# Side-chain changes in a minibinder against a Saccharomycetales ADF-H domain-containing protein

The target was an ADF-H domain-containing protein from Saccharomycetales.

Target sequence: MSTGLYTFSNDTLQRLRKFRFSSGKGDSMEALVCSINKDTYEIVPEDDEVTSMEELVDELPDNSPRFVVLSYPIKLSDGRLKVPLVLVYWIPPTCGQEQRMLYAGAVELVREKTGVAKVIKIDDEDDFEDIESQLL

Starting binder sequence: GLEDLIQEVLRKQGSMSEEERKRALERVAREMLKEYVRILRDYYGASEEVIEEFTREMVRTYREFIREHGYGKAKQLVKALRRTFRKYKKRVRQ

Every structure and binding outcome described here was computed, not measured.

## 1. K79→H

Binder K79, in helix 4, lay against target D58 and E59 and formed a salt bridge with E59. After K79→H, the predicted interface was plausibly more stable, and this candidate became the working design.

H79 kept the packing and hydrogen-bonded to target E59 and the D58 backbone, although binder R82 lost its bonds to target D62 and the L60 backbone. The compact ring may suit this site because it can reach the backbone.

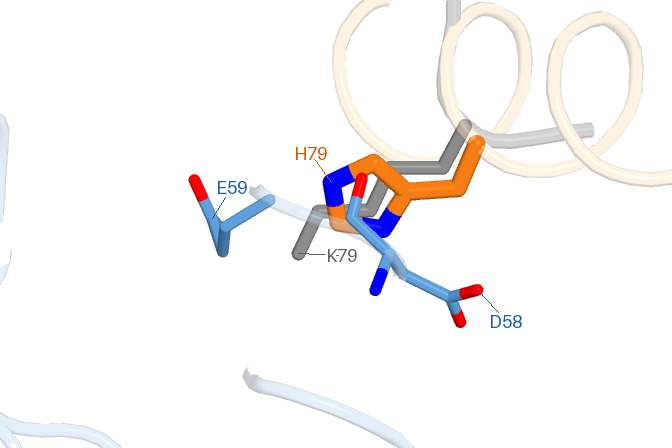
K79→H beside target D58 and E59, with the old side chain in gray, the new one in orange and target residues in blue. The close-ups each come from a single predicted structure, whose polar contacts are dashed; the text counts only contacts that most of the models share.

## 2. Y44→I + H79→K

Binder Y44, in helix 2, only grazed target P93, while H79 bonded to target D58 and E59. Together, the changes greatly weakened predicted binding and were dropped.

I44 made no lasting contact. K79 recovered its salt bridge with target E59 but lacked the bond to the D58 backbone. Undoing the earlier gain probably contributed, though the smaller side chain at position 44 may also have mattered.

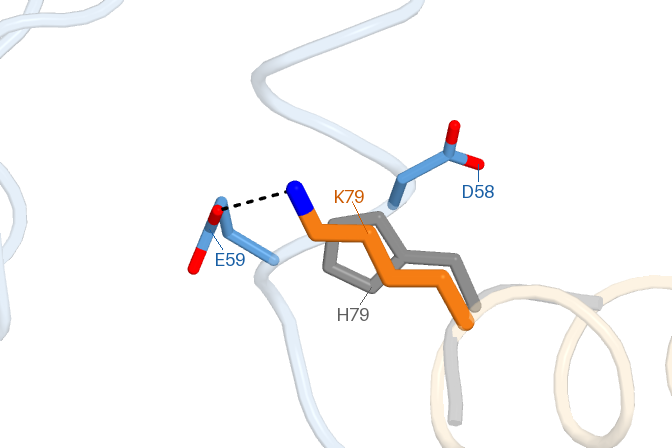
H79→K beside target D58 and E59.

## 3. E35→R + R83→M

Binder E35, in helix 2, hydrogen-bonded to target N63, and R83, in helix 4, paired with target D58. Applied to the working design, the changes strongly disfavored modelled binding and were discarded.

The candidate could not be placed reliably on the target. Methionine cannot form a salt bridge, and arginine reverses the charge at position 35, so either could have been responsible.

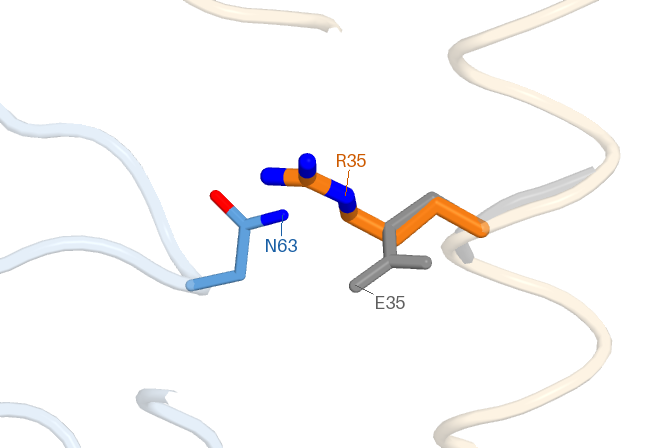
E35→R near target N63, with the candidate laid onto the earlier design's pose.

## 4. T61→V

Binder T61, in helix 3, had no persistent contact with the target. Predicted affinity after T61→V showed no real departure from the working design, which kept threonine.

The similarly sized valine also stayed clear of the target, which probably explains the lack of effect.

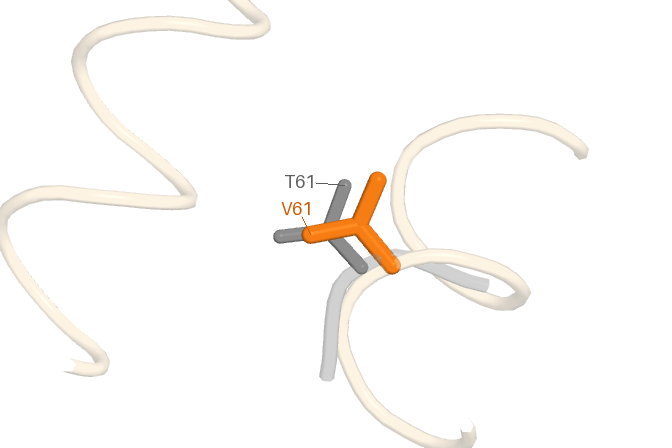
T61→V, with no target residue close enough to be drawn.

## 5. R86→K

Binder R86, in helix 4, hydrogen-bonded to the backbone of target V57 and L60 and formed salt bridges with D62 and E125. R86→K appeared to compromise predicted binding severely and was rejected.

K86 merely rested against target V57 and E125. Positive charge alone seemed insufficient: arginine's broad guanidinium group can donate hydrogen bonds in several directions, bridging groups that lysine's shorter side chain did not.

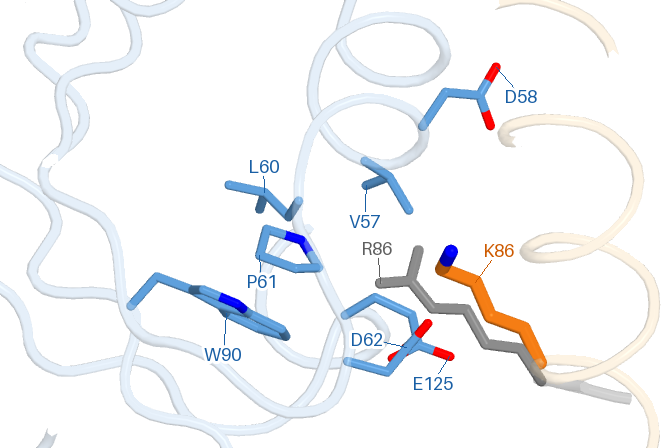
R86→K among target V57, L60, D62 and E125.

## 6. E35→D + V59→E

Binder E35 hydrogen-bonded to target N63, whereas binder V59, in helix 3, made no regular contact. With both changes, the modelled interface was plausibly more stable, and the candidate became the working design.

D35 kept the bond to target N63, binder E59 stayed off the interface, and binder R82 regained its salt bridge with target D62. That pairing may have helped, but the contacts did not show which change produced the gain.

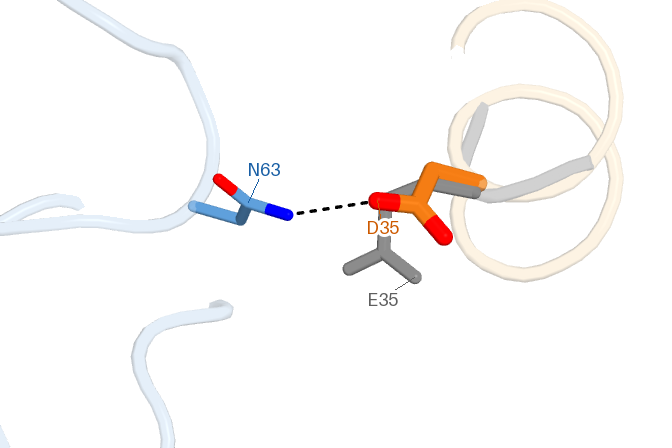
E35→D beside target N63.

## 7. R23→E + Y43→F

In binder helix 2, R23 lay off the interface and Y43 rested on target P93 and T94. The changes left predicted binding essentially as it was and were not retained.

E23 remained out of contact, and F43 preserved the packing, suggesting that the ring mattered more than the hydroxyl. Binder R93 lost its salt bridge with target D126 at no evident cost.

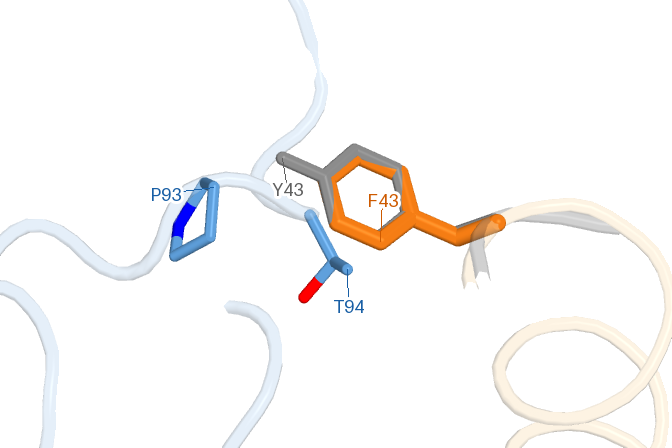
Y43→F beside target P93 and T94.

## 8. R82→F + R93→Y

In binder helix 4, R82 bonded to the target D58 backbone, lay against L60 and paired with D62. Binder R93 paired with target D124 and D126. The substitutions heavily disfavored computed binding, so the working design stood.

No dependable binding arrangement emerged. Replacing positive side chains with neutral rings probably suited this acidic surface poorly, although the candidate did not separate the two positions.

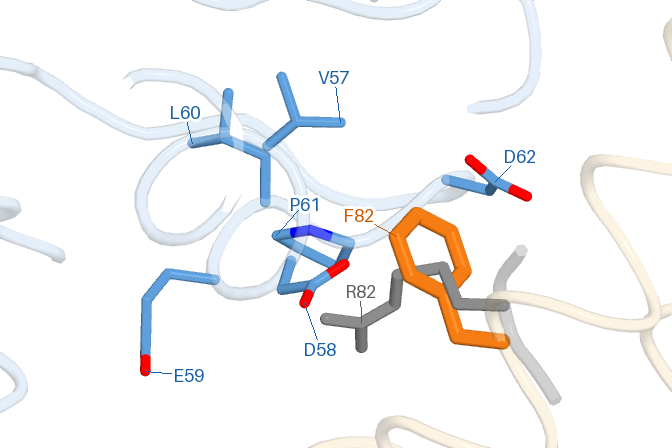
R82→F near target D58, L60 and D62.

## 9. D4→E + K90→Y

Binder D4, in helix 1, brushed target K38, and K90, in helix 4, lay against target D126 in a salt bridge. Expected affinity stayed level with the working design, and neither change was kept.

E4 formed a salt bridge with target K38 but also approached the negatively charged target D39. Y90 packed against and hydrogen-bonded to target E125 and D126. Gains and losses may have balanced at each site.

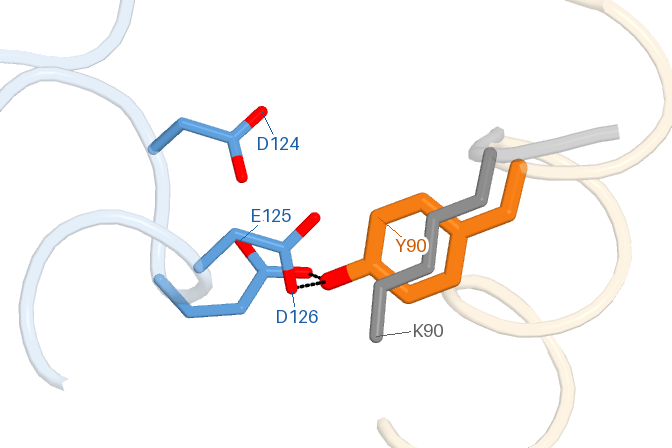
K90→Y beside target D124, E125 and D126.

## 10. D4→L + R86→L

Binder D4 had only slight contact with target K38, while R86 linked the target V57 and L60 backbone with D62 and E125. The pair appeared to damage predicted binding badly and was set aside.

L4 lost touch with the target, and L86 retained only packing against target E125. Contacts of binder E3, H79 and R82 also shifted. Given the result with lysine, the loss of R86's polar bonds was the likelier cause.

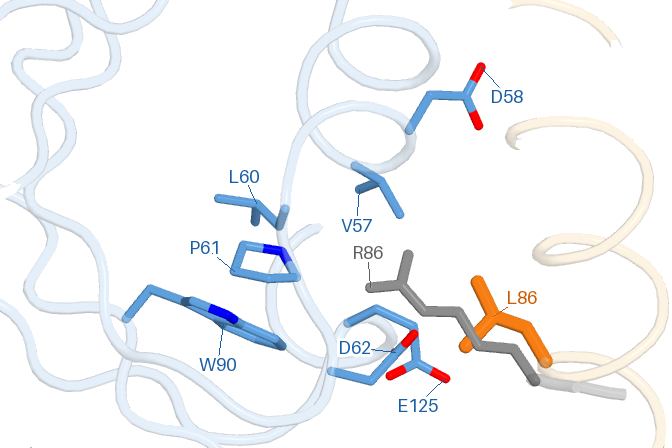
R86→L among target V57, L60, D62 and E125.

## 11. R93→E

Binder R93, near the C-terminus, formed salt bridges with target D124 and D126. After R93→E, the predicted interface was plausibly as stable as before, and arginine was retained.

E93 lost those pairings and placed a negative charge near target D124. Tolerance of this reversal suggested that the bridges contributed little, perhaps because the helix end is mobile. It also made R82→F the stronger suspect in candidate 8.

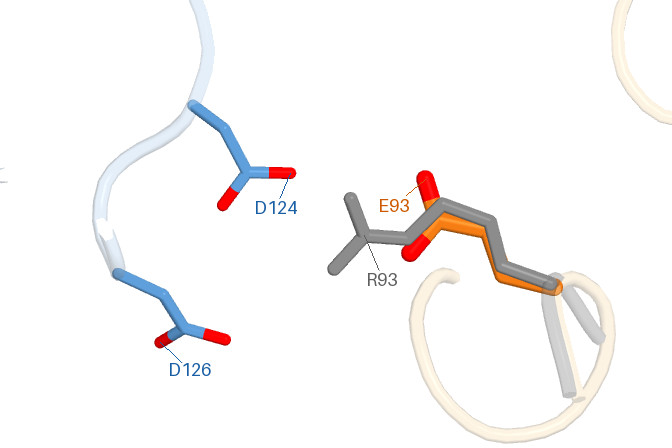
R93→E beside target D124 and D126.

## 12. R83→E

Binder R83 formed a salt bridge with target D58. R83→E sharply weakened modelled binding and was not carried forward.

E83 made no sustained contact. The lost pairing, possibly with added repulsion from the acidic target helix, was the likely cause, consistent with the outcome of candidate 3, which also removed R83.

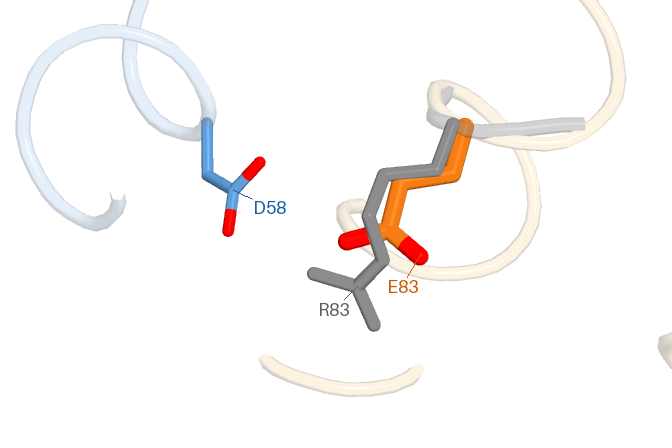
R83→E near target D58.

## 13. R93→K

Binder R93 paired with target D124 and D126. Applied to the working design, R93→K was predicted to be roughly neutral for binding and was not adopted.

K93 kept only the salt bridge with target D124. As with glutamate, the result suggested that little depended on this position's charge pairing.

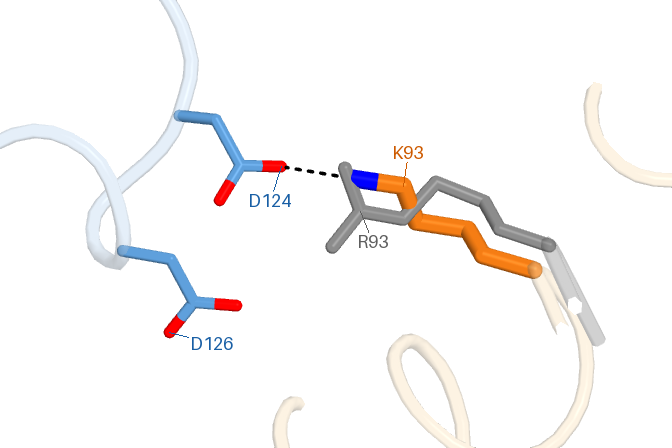
R93→K beside target D124 and D126.

## 14. R86→Y

Binder R86 joined backbone bonds at target V57 and L60 with salt bridges to D62 and E125. Predicted affinity with R86→Y declined steeply from the working design, which was kept.

Y86 lay against target V57, D62 and E125 and bonded to the L60 backbone, but formed no salt bridge. Binder R82 lost its pairing with target D62, and binder D35 approached that same acid. Like lysine and leucine, tyrosine apparently could not reproduce arginine's combination of backbone bonding and charge pairing.

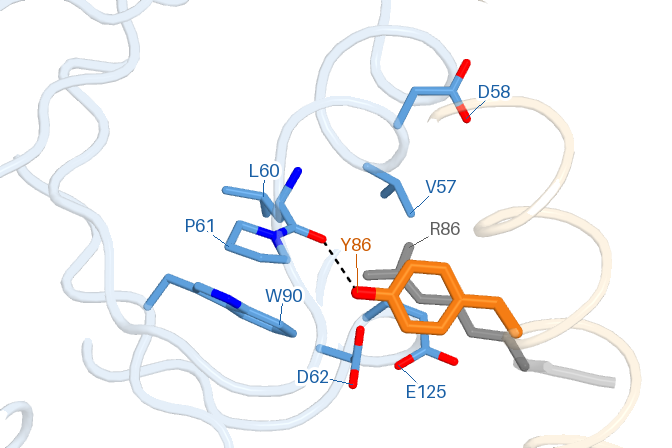
R86→Y among target V57, L60, D62 and E125.

## 15. I39→L + H79→R

Binder I39, in helix 2, rested on target T94, and H79 packed against target D58 and E59 while bonding to the D58 backbone. The changes appeared to compromise computed binding and were dropped.

L39 kept the T94 contact. R79 touched target D58 and formed salt bridges with E55 and E59 but, like lysine, missed the backbone bond. That bond may be worth more than added charge, although a cost from leucine was not excluded.

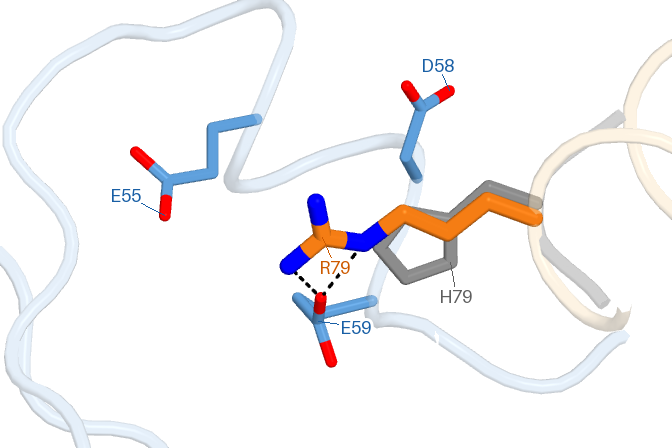
H79→R beside target E55, D58 and E59.

## 16. E3→L + I39→S

Binder E3, in helix 1, lay against target P61 and paired with R66, while I39 touched target T94. The modelled interface afterwards was plausibly no more or less stable, and the working design was unchanged.

L3 kept the P61 contact without the salt bridge. S39 left target T94 and hydrogen-bonded to N63, as binder D35 lost its own bond there. Serine may simply have taken over that role.

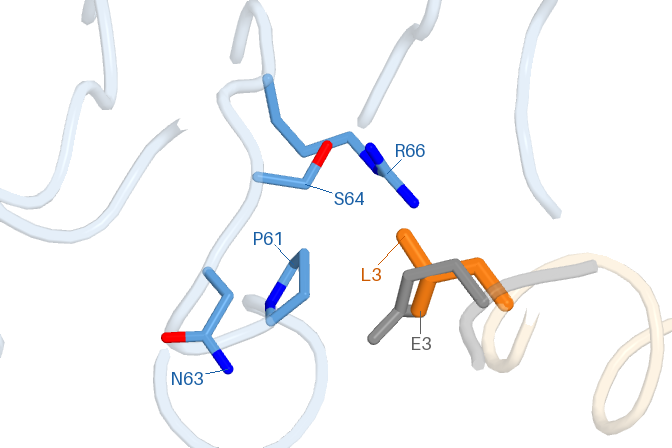
E3→L near target P61, N63, S64 and R66.

## 17. K89→N + R93→H

In binder helix 4, K89 paired with target D124 and E125, and R93 with D124 and D126. The changes weakened predicted binding and were rejected.

Neither new residue held a contact. Binder R82 also lost its contacts with target L60 and D62, and R86 its salt bridge with E125. Because position 93 had tolerated glutamate and lysine, K89→N was the likelier cause, though it was not tested alone.

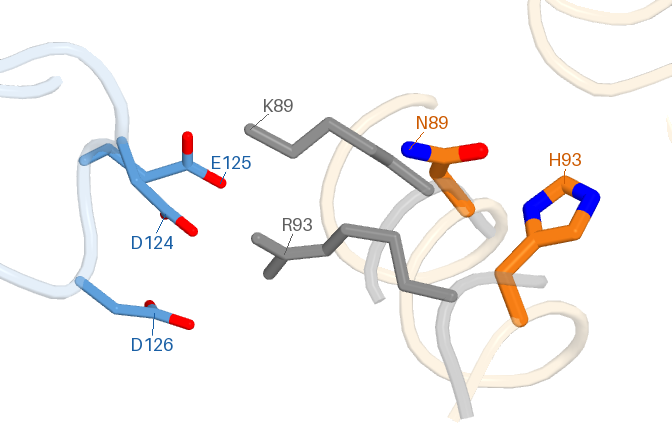
K89→N + R93→H near target D124, E125 and D126.

## 18. F85→Y + R93→M

Binder F85, in helix 4, lay against target D62, and R93 paired with target D124 and D126. Applied together, the changes were about neutral for expected binding and were not kept.

Y85 preserved the packing, M93 only skimmed target D124, and binder Y44 gained contact with target T94. Either aromatic ring seemed adequate at position 85, and the charge at 93 again seemed dispensable.

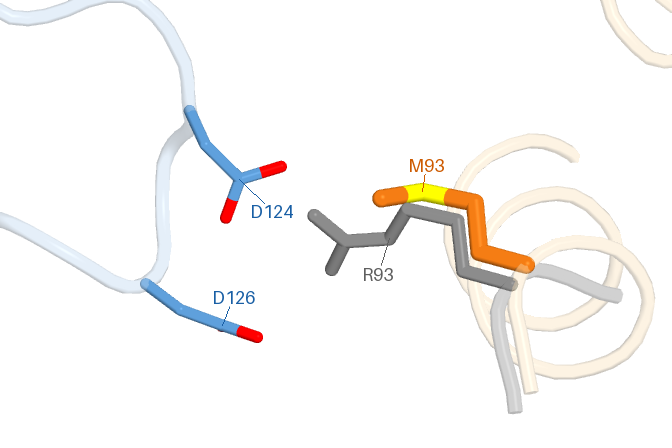
R93→M beside target D124 and D126.

## 19. E3→D + K90→N

Binder E3 contacted target P61 and R66, and K90 paired with target D126. Predicted affinity did not depart appreciably from the working design, which was retained.

D3 kept the salt bridge with target R66 and exchanged P61 for packing and a hydrogen bond with S64. N90 made only glancing contact with target E125 and D126. Unless the changes offset each other, K90's salt bridge added little.

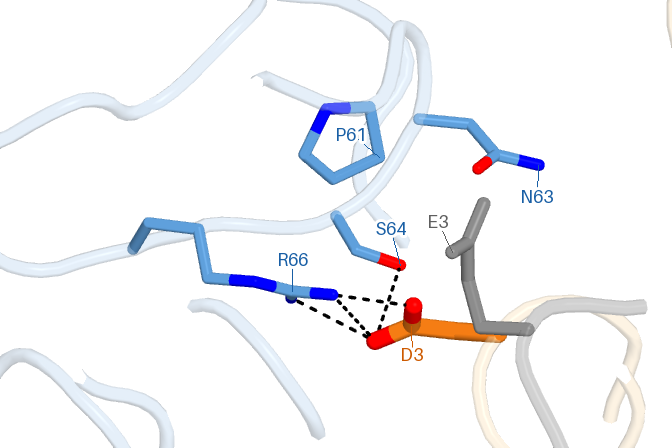
E3→D beside target P61, S64 and R66.

## What the predictions favor

The best design was candidate 6, carrying E35→D + V59→E + K79→H. It was predicted to bind far better than the start, with a confidently modelled interface.

Final binder sequence: GLEDLIQEVLRKQGSMSEEERKRALERVAREMLKDYVRILRDYYGASEEVIEEFTREMERTYREFIREHGYGKAKQLVHALRRTFRKYKKRVRQ

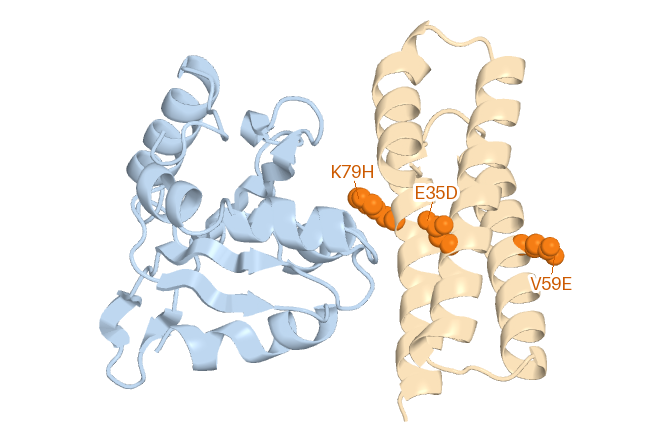
The final complex, with the target in pale blue, the binder in pale orange and side chains that differ from the start as orange spheres.

The predictions favored binder helix 4 lying along the acidic surface formed by target D58, E59, D62 and D124 to D126. Binder position 86 needed arginine to bridge backbone and acidic groups, and position 83 favored a positive partner for target D58. Histidine was preferred at 79, where it reached the D58 backbone. Binder R82 and K89 also appeared worth keeping, though that evidence came from paired changes.

Around this core, the predictions supported an aromatic ring at binder position 43 against target P93 and T94, and another at 85 against D62. Aspartate at 35 bonded to target N63, but shared its gain with V59→E. Binder positions 3, 39, 90 and 93 accepted quite different side chains in at least some combinations.

The changes to avoid were replacing binder R86, even with lysine, placing an acid at 83, and exchanging H79 for a longer basic residue. Removing R82 or K89 also looked risky. On this target, the predictions favored well-placed charge and backbone hydrogen bonds over simply adding positive residues.